Researcher: The target is a bacterial DUF503 domain-containing protein: MERTMEQGSMVAGLGLIVLHIDGCRSLKEKRAVVKAMIARLRNAFNASVAEVGLNDLHRSAHIGIALVGNDVSVVNARMDQMFNAADQMGQGRVIDTQMEIFTI

The starting nanobody, numbered sequentially along its chain, is: ELQLVESGGGLVQAGGSLTVSCAASSFSIRIALMGWSRQAPGKERELVAYIHPSGSTKYEDTVKGRFTISRDNAKNTLYLQMNSLKPEDTAMYYCARIYSITLPYAYWGQGTQVTVSG

Computed backbone of the complex, before any changes:
């Protein structure tokens, strides 16, 4: 889906990471794992990162990511790098990801 | 740098079988929405099959029951097994890293040609 505004357009990406936290026994343990992952992703990628969605399940977490840039392929690649980093951190197990790209 | 390299295309007789492969680098296919698209001469590119990170699969109606998408996460490789091939399956087949189903944004490889004769 190519748009005439790709030259100089603004690109936004929204990402979703679904974590499963094996052996997590409390919401306190969950929050610690999620907080650590969010901090590392923010620091490594200078991106907006937050826990979203269902916050009362202690073995599952949803983490949202927002990126902005001027090139769809660059934003897509950055989001993939963030998904890979989250998967490699060992702060829970990534069991799903989703993303959407917007141009304005 | 994300790279997708397709291989395994070729000429096959109608009713035959063929497997195409896609080697991915710079990202993990295990946690990505991946798929295969195809483009026949004079037609628009169409999504043929996709596989979710969960392992769930979906197929375009005209290939359902004949084609199987699969992946080897350890090799970071995506596959499309094509059986009972028909001349209308002739197309360039592209591996896709799909960023949206509803907004058809994807990164495609350079493709591998599948030609079904007879």
């Amino acid at each position: 889906m190519e748009r005439t505004m790709e030259q100089g357009s603004m690109v936004a990406g929204l990402g979703l990471i679904v974590l499963h936290i094996d052996g997590c026994r409390s919401l306190k343990e969950k929050r610690a794992v999620v907080k650590a992952m969010i901090a590392r992703l923010r620091n490594a990628f200078n991106a907006s990162v937050a826990e979203v969605g269902l916050n009362d399940l202690h073995r599952s977490a949803h983490i949202g990511i927002a990126l902005v840039g001027n090139d769809v392929s660059v934003v897509n690649a950055r989001m993939d790098q963030m998904f890979n980093a989250a998967d490699q951190m060992g702060q829970g197990r990534v069991i799903d990801t989703q993303m959407e790209i917007f141009t304005i | 740098e994300l790279q997708l390299v397709e291989s395994g295309g070729g000429l096959v007789q109608a009713g035959g079988s063929l497997t195409v492969s896609c080697a991915a680098s710079s990202f993990s296919i295990r946690i990505a929405l991946m798929g295969w698209s195809r483009q026949a001469p004079g037609k628009e590119r169409e999504l043929v099959a996709y596989i979710h990170p969960s392992g769930s699969t979906k197929y375009e109606d005209t290939v359902k029951g004949r084609f199987t998408i699969s992946r080897d996460n350890a090799k970071n490789t995506l596959y499309l097994q094509m059986n009972s091939l028909k001349p209308e399956d002739t197309a360039m087949y592209y591996c896709a890293r799909i960023y949206s189903i509803t907004l058809p944004y994807a990164y495609w490889g350079q493709g591998t040609q599948v030609t079904v004769s007879g």

Modeller: All the structures and binding changes here are computational predictions, not experimental observations.

Researcher: The first trial is S28→G + R30→P, in the binder's CDR1 loop. What do the original residues touch, and what happens?

Modeller: S28 grazes target N84, while R30 forms a salt bridge with target D87 and hydrogen-bonds to the backbone of target V94. Predicted affinity decreases against the starting design, our baseline. The variant cannot be placed reliably, so its contacts are unknown, but proline has neither arginine's charge nor its hydrogen-bond donors.

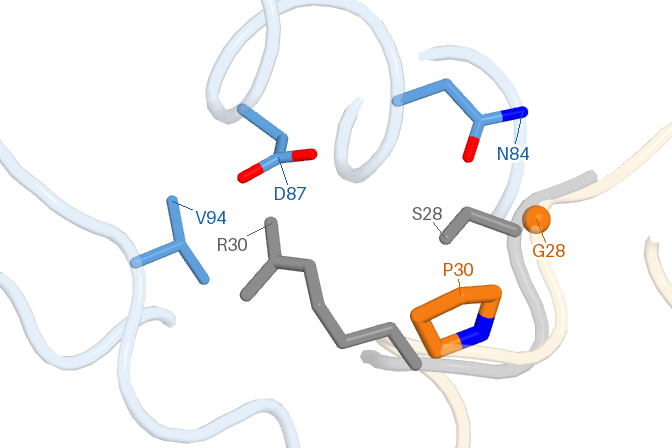
Binder R30→P and S28→G near target N84, D87 and V94, with old side chains gray, new ones orange and target residues blue. Each close-up shows one of several predicted models, with close polar atoms joined by dashes; some don't hold up in repeat predictions, and the text doesn't count them.

Researcher: What about S54→D + A106→D?

Modeller: Binder S54, in CDR2, brushes target I95, and A106, in CDR3, has no steady partner. Computed binding goes down, with no dependable structure. Added negative charge may be unwelcome on a target surface that already carries D80, D87, D96 and E100.

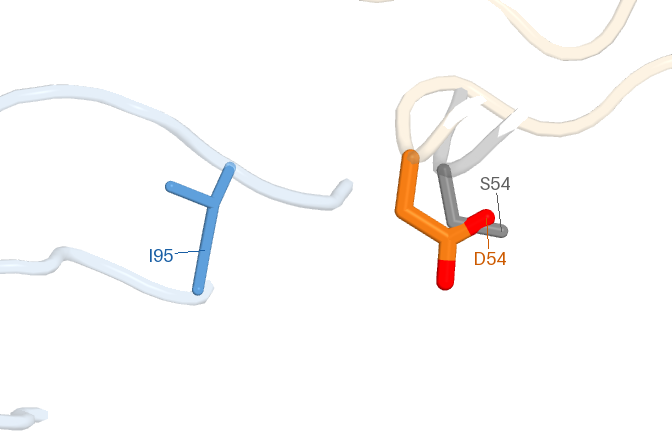
Binder S54→D beside target I95.

Researcher: Binder P53 rests against target D96, and P104 against target M1. How does P53→R + P104→V fare?

Modeller: It is predicted to be harmful, and the new contacts are uncertain. Arginine might seem a natural partner for aspartate, but its bulk may not fit, and replacing both prolines could loosen their loops.

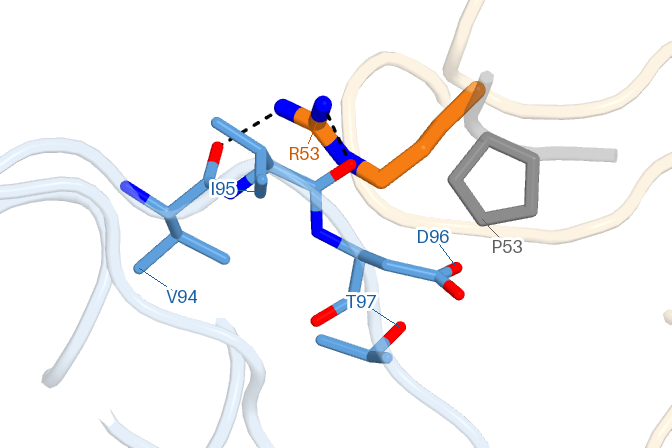
Binder P53→R near target V94, I95, D96 and T97.

Researcher: And P53→G + Y105→R? Besides that proline's contact with target D96, binder Y105 lies against target M1 and I101.

Modeller: The pair is predicted to be tolerated, with binding about level, so the baseline stays. G53 hydrogen-bonds through its backbone to target D96, and R105 leans on target V72. Binder I31 gains packing and a backbone-to-backbone hydrogen bond with target T97, while binder P104 loses target M1. The gains and losses may cancel.

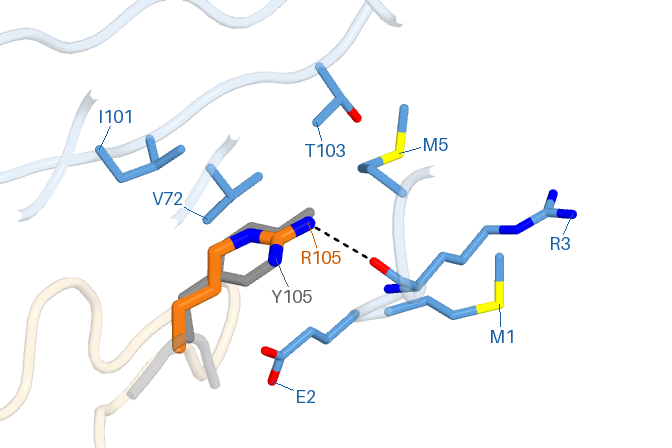
Binder Y105→R with target residues including M1, V72 and I101.

Researcher: P53→V + Y99→F changes the same proline along with a CDR3 tyrosine. What does that tyrosine do?

Modeller: Y99 nestles against target N76, D80 and M99 and hydrogen-bonds to D80. These substitutions are predicted to diminish binding. No clear arrangement emerges. Phenylalanine keeps the ring without the hydroxyl, so a lost hydrogen bond is plausible, though the branched valine could also be responsible.

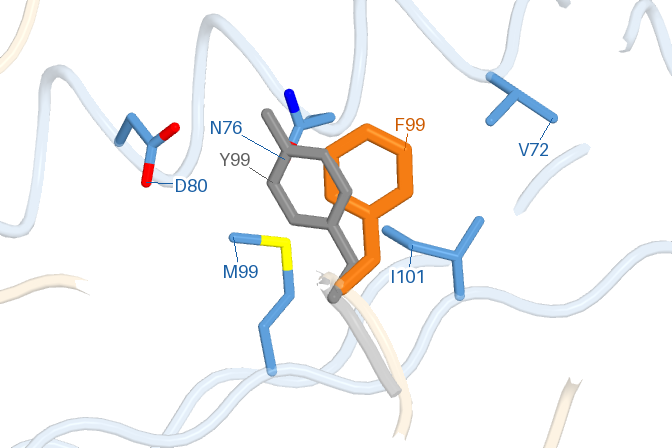
Binder Y99→F near target N76, D80 and M99.

Researcher: Binder F27 lightly touches target D80 and N84, and binder S100 hydrogen-bonds to target E100. What comes of F27→H + S100→E?

Modeller: Predicted affinity decreases. The geometry is unresolved, but a glutamate in place of the serine would probably face the target's own glutamate, trading a hydrogen bond for repulsion.

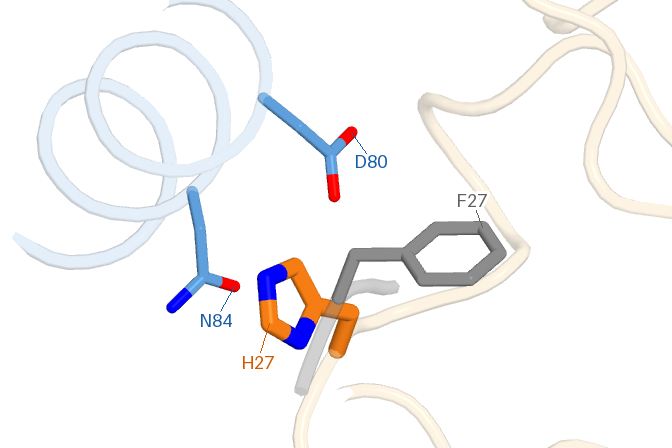
Binder F27→H beside target D80 and N84.

Researcher: And F27→W + S100→G, at those same contacts?

Modeller: Computed binding goes down here too, without a trustworthy placement. Glycine has no hydroxyl to offer target E100, and tryptophan may be too large for the phenylalanine's space.

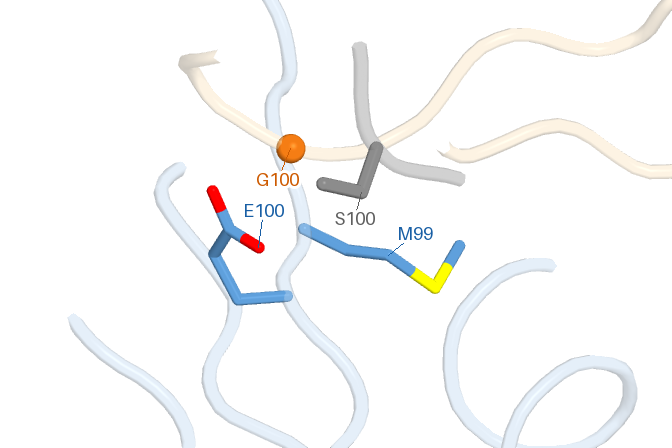
Binder S100→G near target M99 and E100.

Researcher: Binder R97 forms a salt bridge with target D80, and P104 touches target M1. What does R97→V + P104→I do?

Modeller: It is predicted to be damaging. Where the new side chains settle is unclear, but valine cannot pair with a carboxylate, so losing the salt bridge is a likely cost.

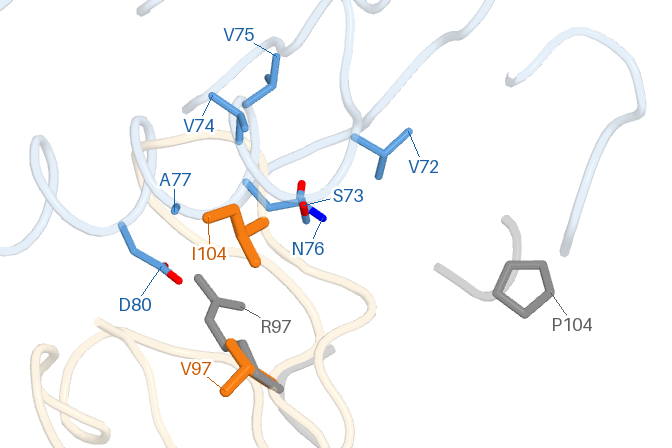
Binder R97→V + P104→I, overlaid on the baseline's pose, near target V72, N76 and D80.

Researcher: R30→Y + Y99→L replaces the binder's arginine at target D87 and its tyrosine at target D80. What is the result?

Modeller: Predicted affinity decreases, and the complex is poorly defined. Tyrosine lacks the arginine's positive charge and leucine has no hydroxyl, so both target aspartates may lose a polar partner.

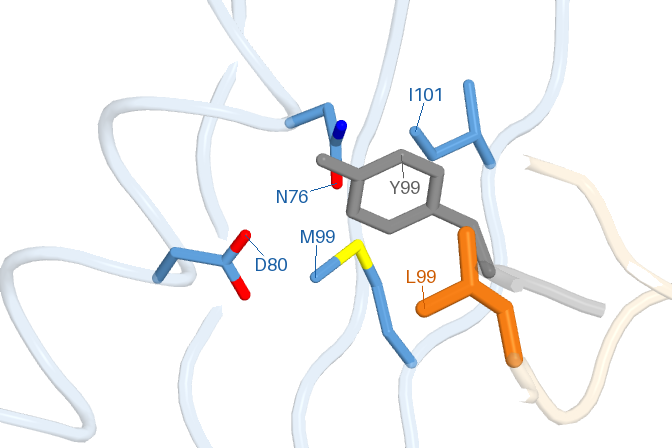
Binder Y99→L near target N76, D80, M99 and I101.

Researcher: How about R30→K + R97→L, at the salt bridges to target D87 and D80?

Modeller: That combination is predicted to be harmful, with no contacts firm enough to describe. Leucine removes the charge facing D80. Lysine keeps its charge but may not reach target D87 and V94 together as arginine does. This trial cannot separate those effects.

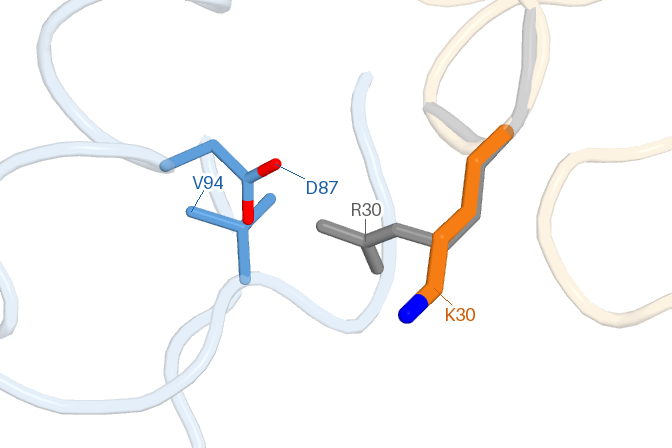
Binder R30→K, overlaid on the baseline's pose, beside target D87 and V94.

Researcher: S28→Q + R30→G returns to the binder's serine near target N84 and arginine at target D87. What happens?

Modeller: Computed binding goes down, and the binder's position is uncertain. Removing the arginine side chain probably costs its salt bridge and hydrogen bond, which could mask whatever glutamine contributes.

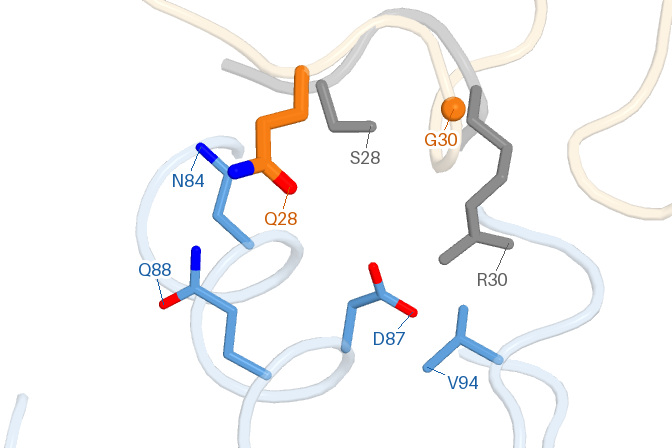
Binder S28→Q + R30→G near target N84, D87, Q88 and V94.

Researcher: Binder A32 just reaches target T97, next to where binder P53 meets target D96. What about A32→Q + P53→M?

Modeller: The pair is predicted to diminish binding. There is no reliable structure to inspect, but two longer side chains could crowd this target strand.

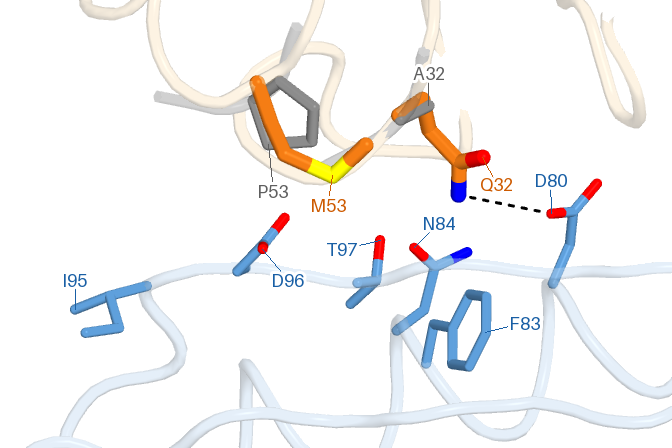
Binder P53→M and A32→Q with target residues including I95, D96 and T97.

Researcher: And P53→E + S54→A, where the binder meets target D96 and I95?

Modeller: Predicted affinity decreases, leaving the new contacts undetermined. Glutamate would put a negative charge near D96, although its size may matter as much, since variants with larger neutral residues there also fall behind.

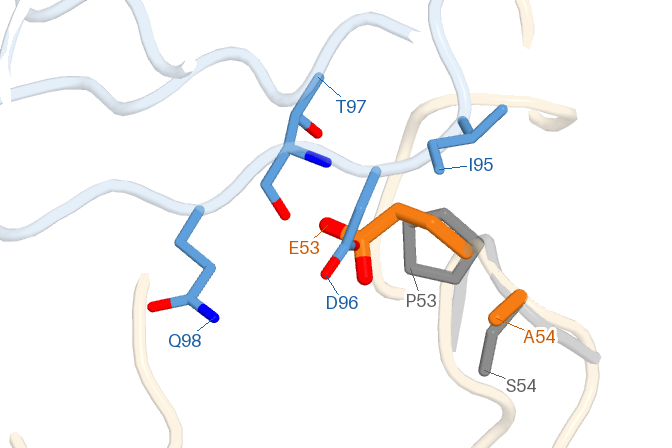
Binder P53→E + S54→A, overlaid on the baseline's pose, along target I95 to Q98.

Researcher: What does A32→S + P53→I do at the contacts with target T97 and D96?

Modeller: It is predicted to be damaging, and no convincing fit emerges. Isoleucine branches close to the backbone and may sit poorly where the compact proline ring does well. Serine's share is unknown.

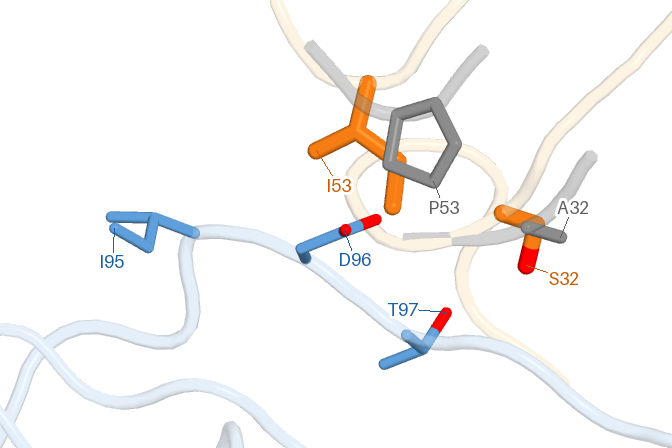
Binder P53→I and A32→S near target I95, D96 and T97.

Researcher: Binder S28 skims target N84, and Y105 lies against target M1 and I101. How does S28→N + Y105→N fare?

Modeller: Predicted affinity increases greatly, and this variant becomes the baseline. N28 hydrogen-bonds to target D87. N105 hydrogen-bonds to target N76 and still touches I101, although binder P104 loses target M1. Asparagine reaches farther than serine and is more compact than tyrosine, which may place each amide near a polar partner. Neither substitution can take the credit alone.

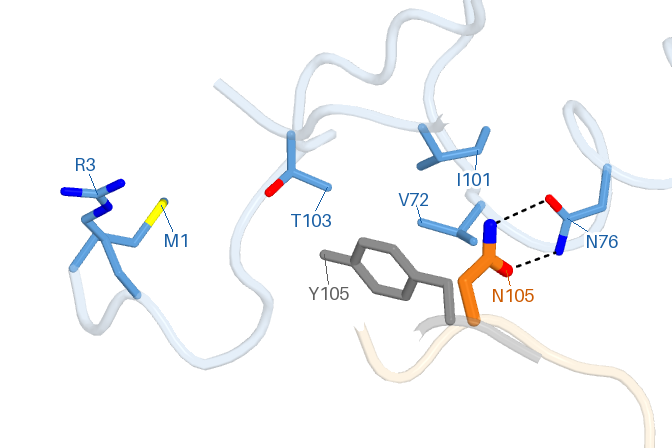
Binder Y105→N with target residues including M1, V72, N76 and I101.

Researcher: With N28 and N105 carried forward, what about R30→N + L103→V?

Modeller: Binder R30 still holds target D87 and V94 in the baseline, while L103 only brushes target E100 and I101. Computed binding goes down sharply. The variant has no settled placement, but a short, neutral asparagine is unlikely to replace arginine's reach and charge.

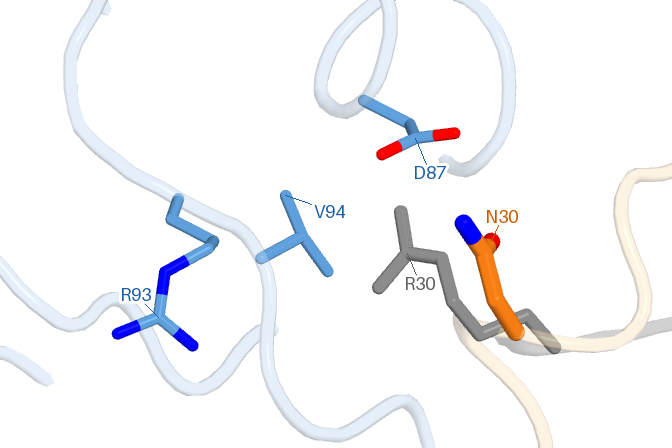
Binder R30→N near target D87, R93 and V94.

Researcher: And A32→S + P53→Y, replacing the binder's alanine near target T97 and proline against target D96?

Modeller: It is predicted to be very harmful. The contacts cannot be read with confidence, but a tyrosine ring could crowd the strand. Serine appears only alongside a bulkier residue 53, so its own effect stays unclear.

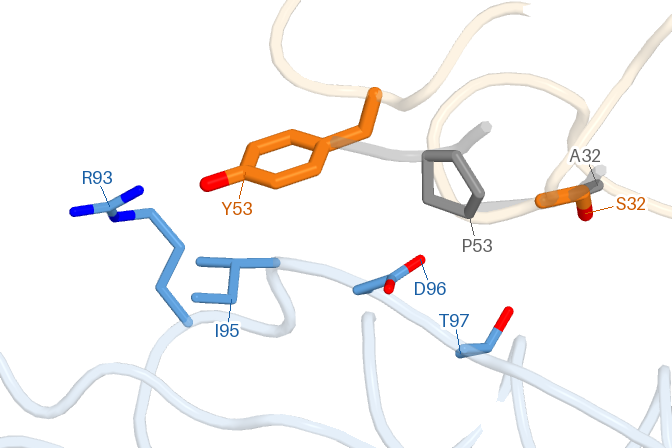
Binder P53→Y and A32→S near target R93, I95, D96 and T97.

Researcher: In this baseline, binder S54 grazes target I95 and D96, and S100 hydrogen-bonds to target E100. What follows from S54→Y + S100→N?

Modeller: Predicted affinity decreases steeply, with the bound arrangement in doubt. Tyrosine may be too bulky beside the strand, or asparagine may miss the hydrogen-bond geometry of the shorter serine.

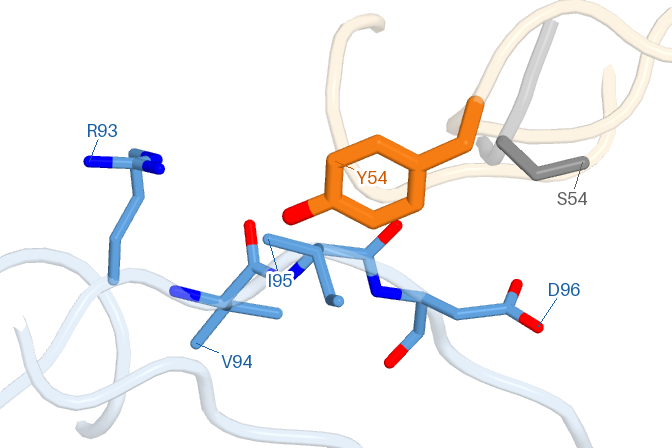
Binder S54→Y, overlaid on the baseline's pose, along target R93 to D96.

Researcher: What about A32→G + S54→N, at the binder's light contacts with target T97, I95 and D96?

Modeller: The pair is predicted to boost binding and joins the baseline. G32 still only grazes target T97, and N54 target I95, so their own contacts do not explain the gain. Elsewhere, the backbone of binder S26 gains a hydrogen bond to target N84, and binder F27 settles against target D80. A small shift in how CDR1 sits could be responsible.

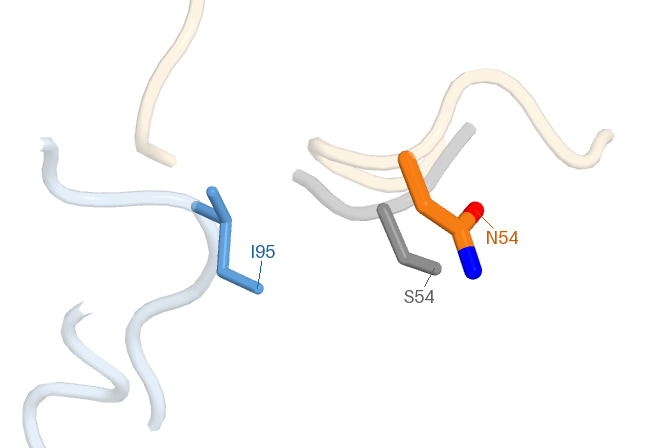
Binder S54→N beside target I95.

Researcher: Which design ranks best overall?

Modeller: The one carrying S28→N + A32→G + S54→N + Y105→N. Its predicted affinity is far above the starting design's, and its interface is modelled with moderate confidence. Its sequence is: ELQLVESGGGLVQAGGSLTVSCAASSFNIRIGLMGWSRQAPGKERELVAYIHPNGSTKYEDTVKGRFTISRDNAKNTLYLQMNSLKPEDTAMYYCARIYSITLPNAYWGQGTQVTVSG

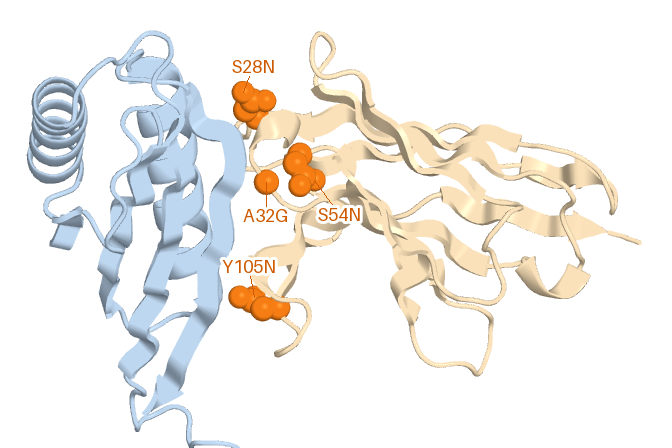
The whole final complex, with the target pale blue, the binder pale orange and side chains that differ from the start as orange spheres.

Researcher: What does this target want from a binder?

Modeller: The predictions favor positive charges and hydrogen-bond donors facing its acidic residues. That means binder R30 and N28 at target D87, binder R97 and Y99 at target D80, and binder S100 at target E100. Binder N105 adds a compact amide for target N76. Nonpolar contact comes from binder I31, against target F83 and V94, and from binder Y99, against target M99.

Along the target strand from I95 to T97, the predictions favor compact binder residues: glycine at 32, proline or possibly glycine at 53, and asparagine at 54. They disfavor larger side chains at 53, added acidic residues, and replacing R30, R97, Y99 or S100. Because every trial pairs two substitutions, each single-position preference remains an inference.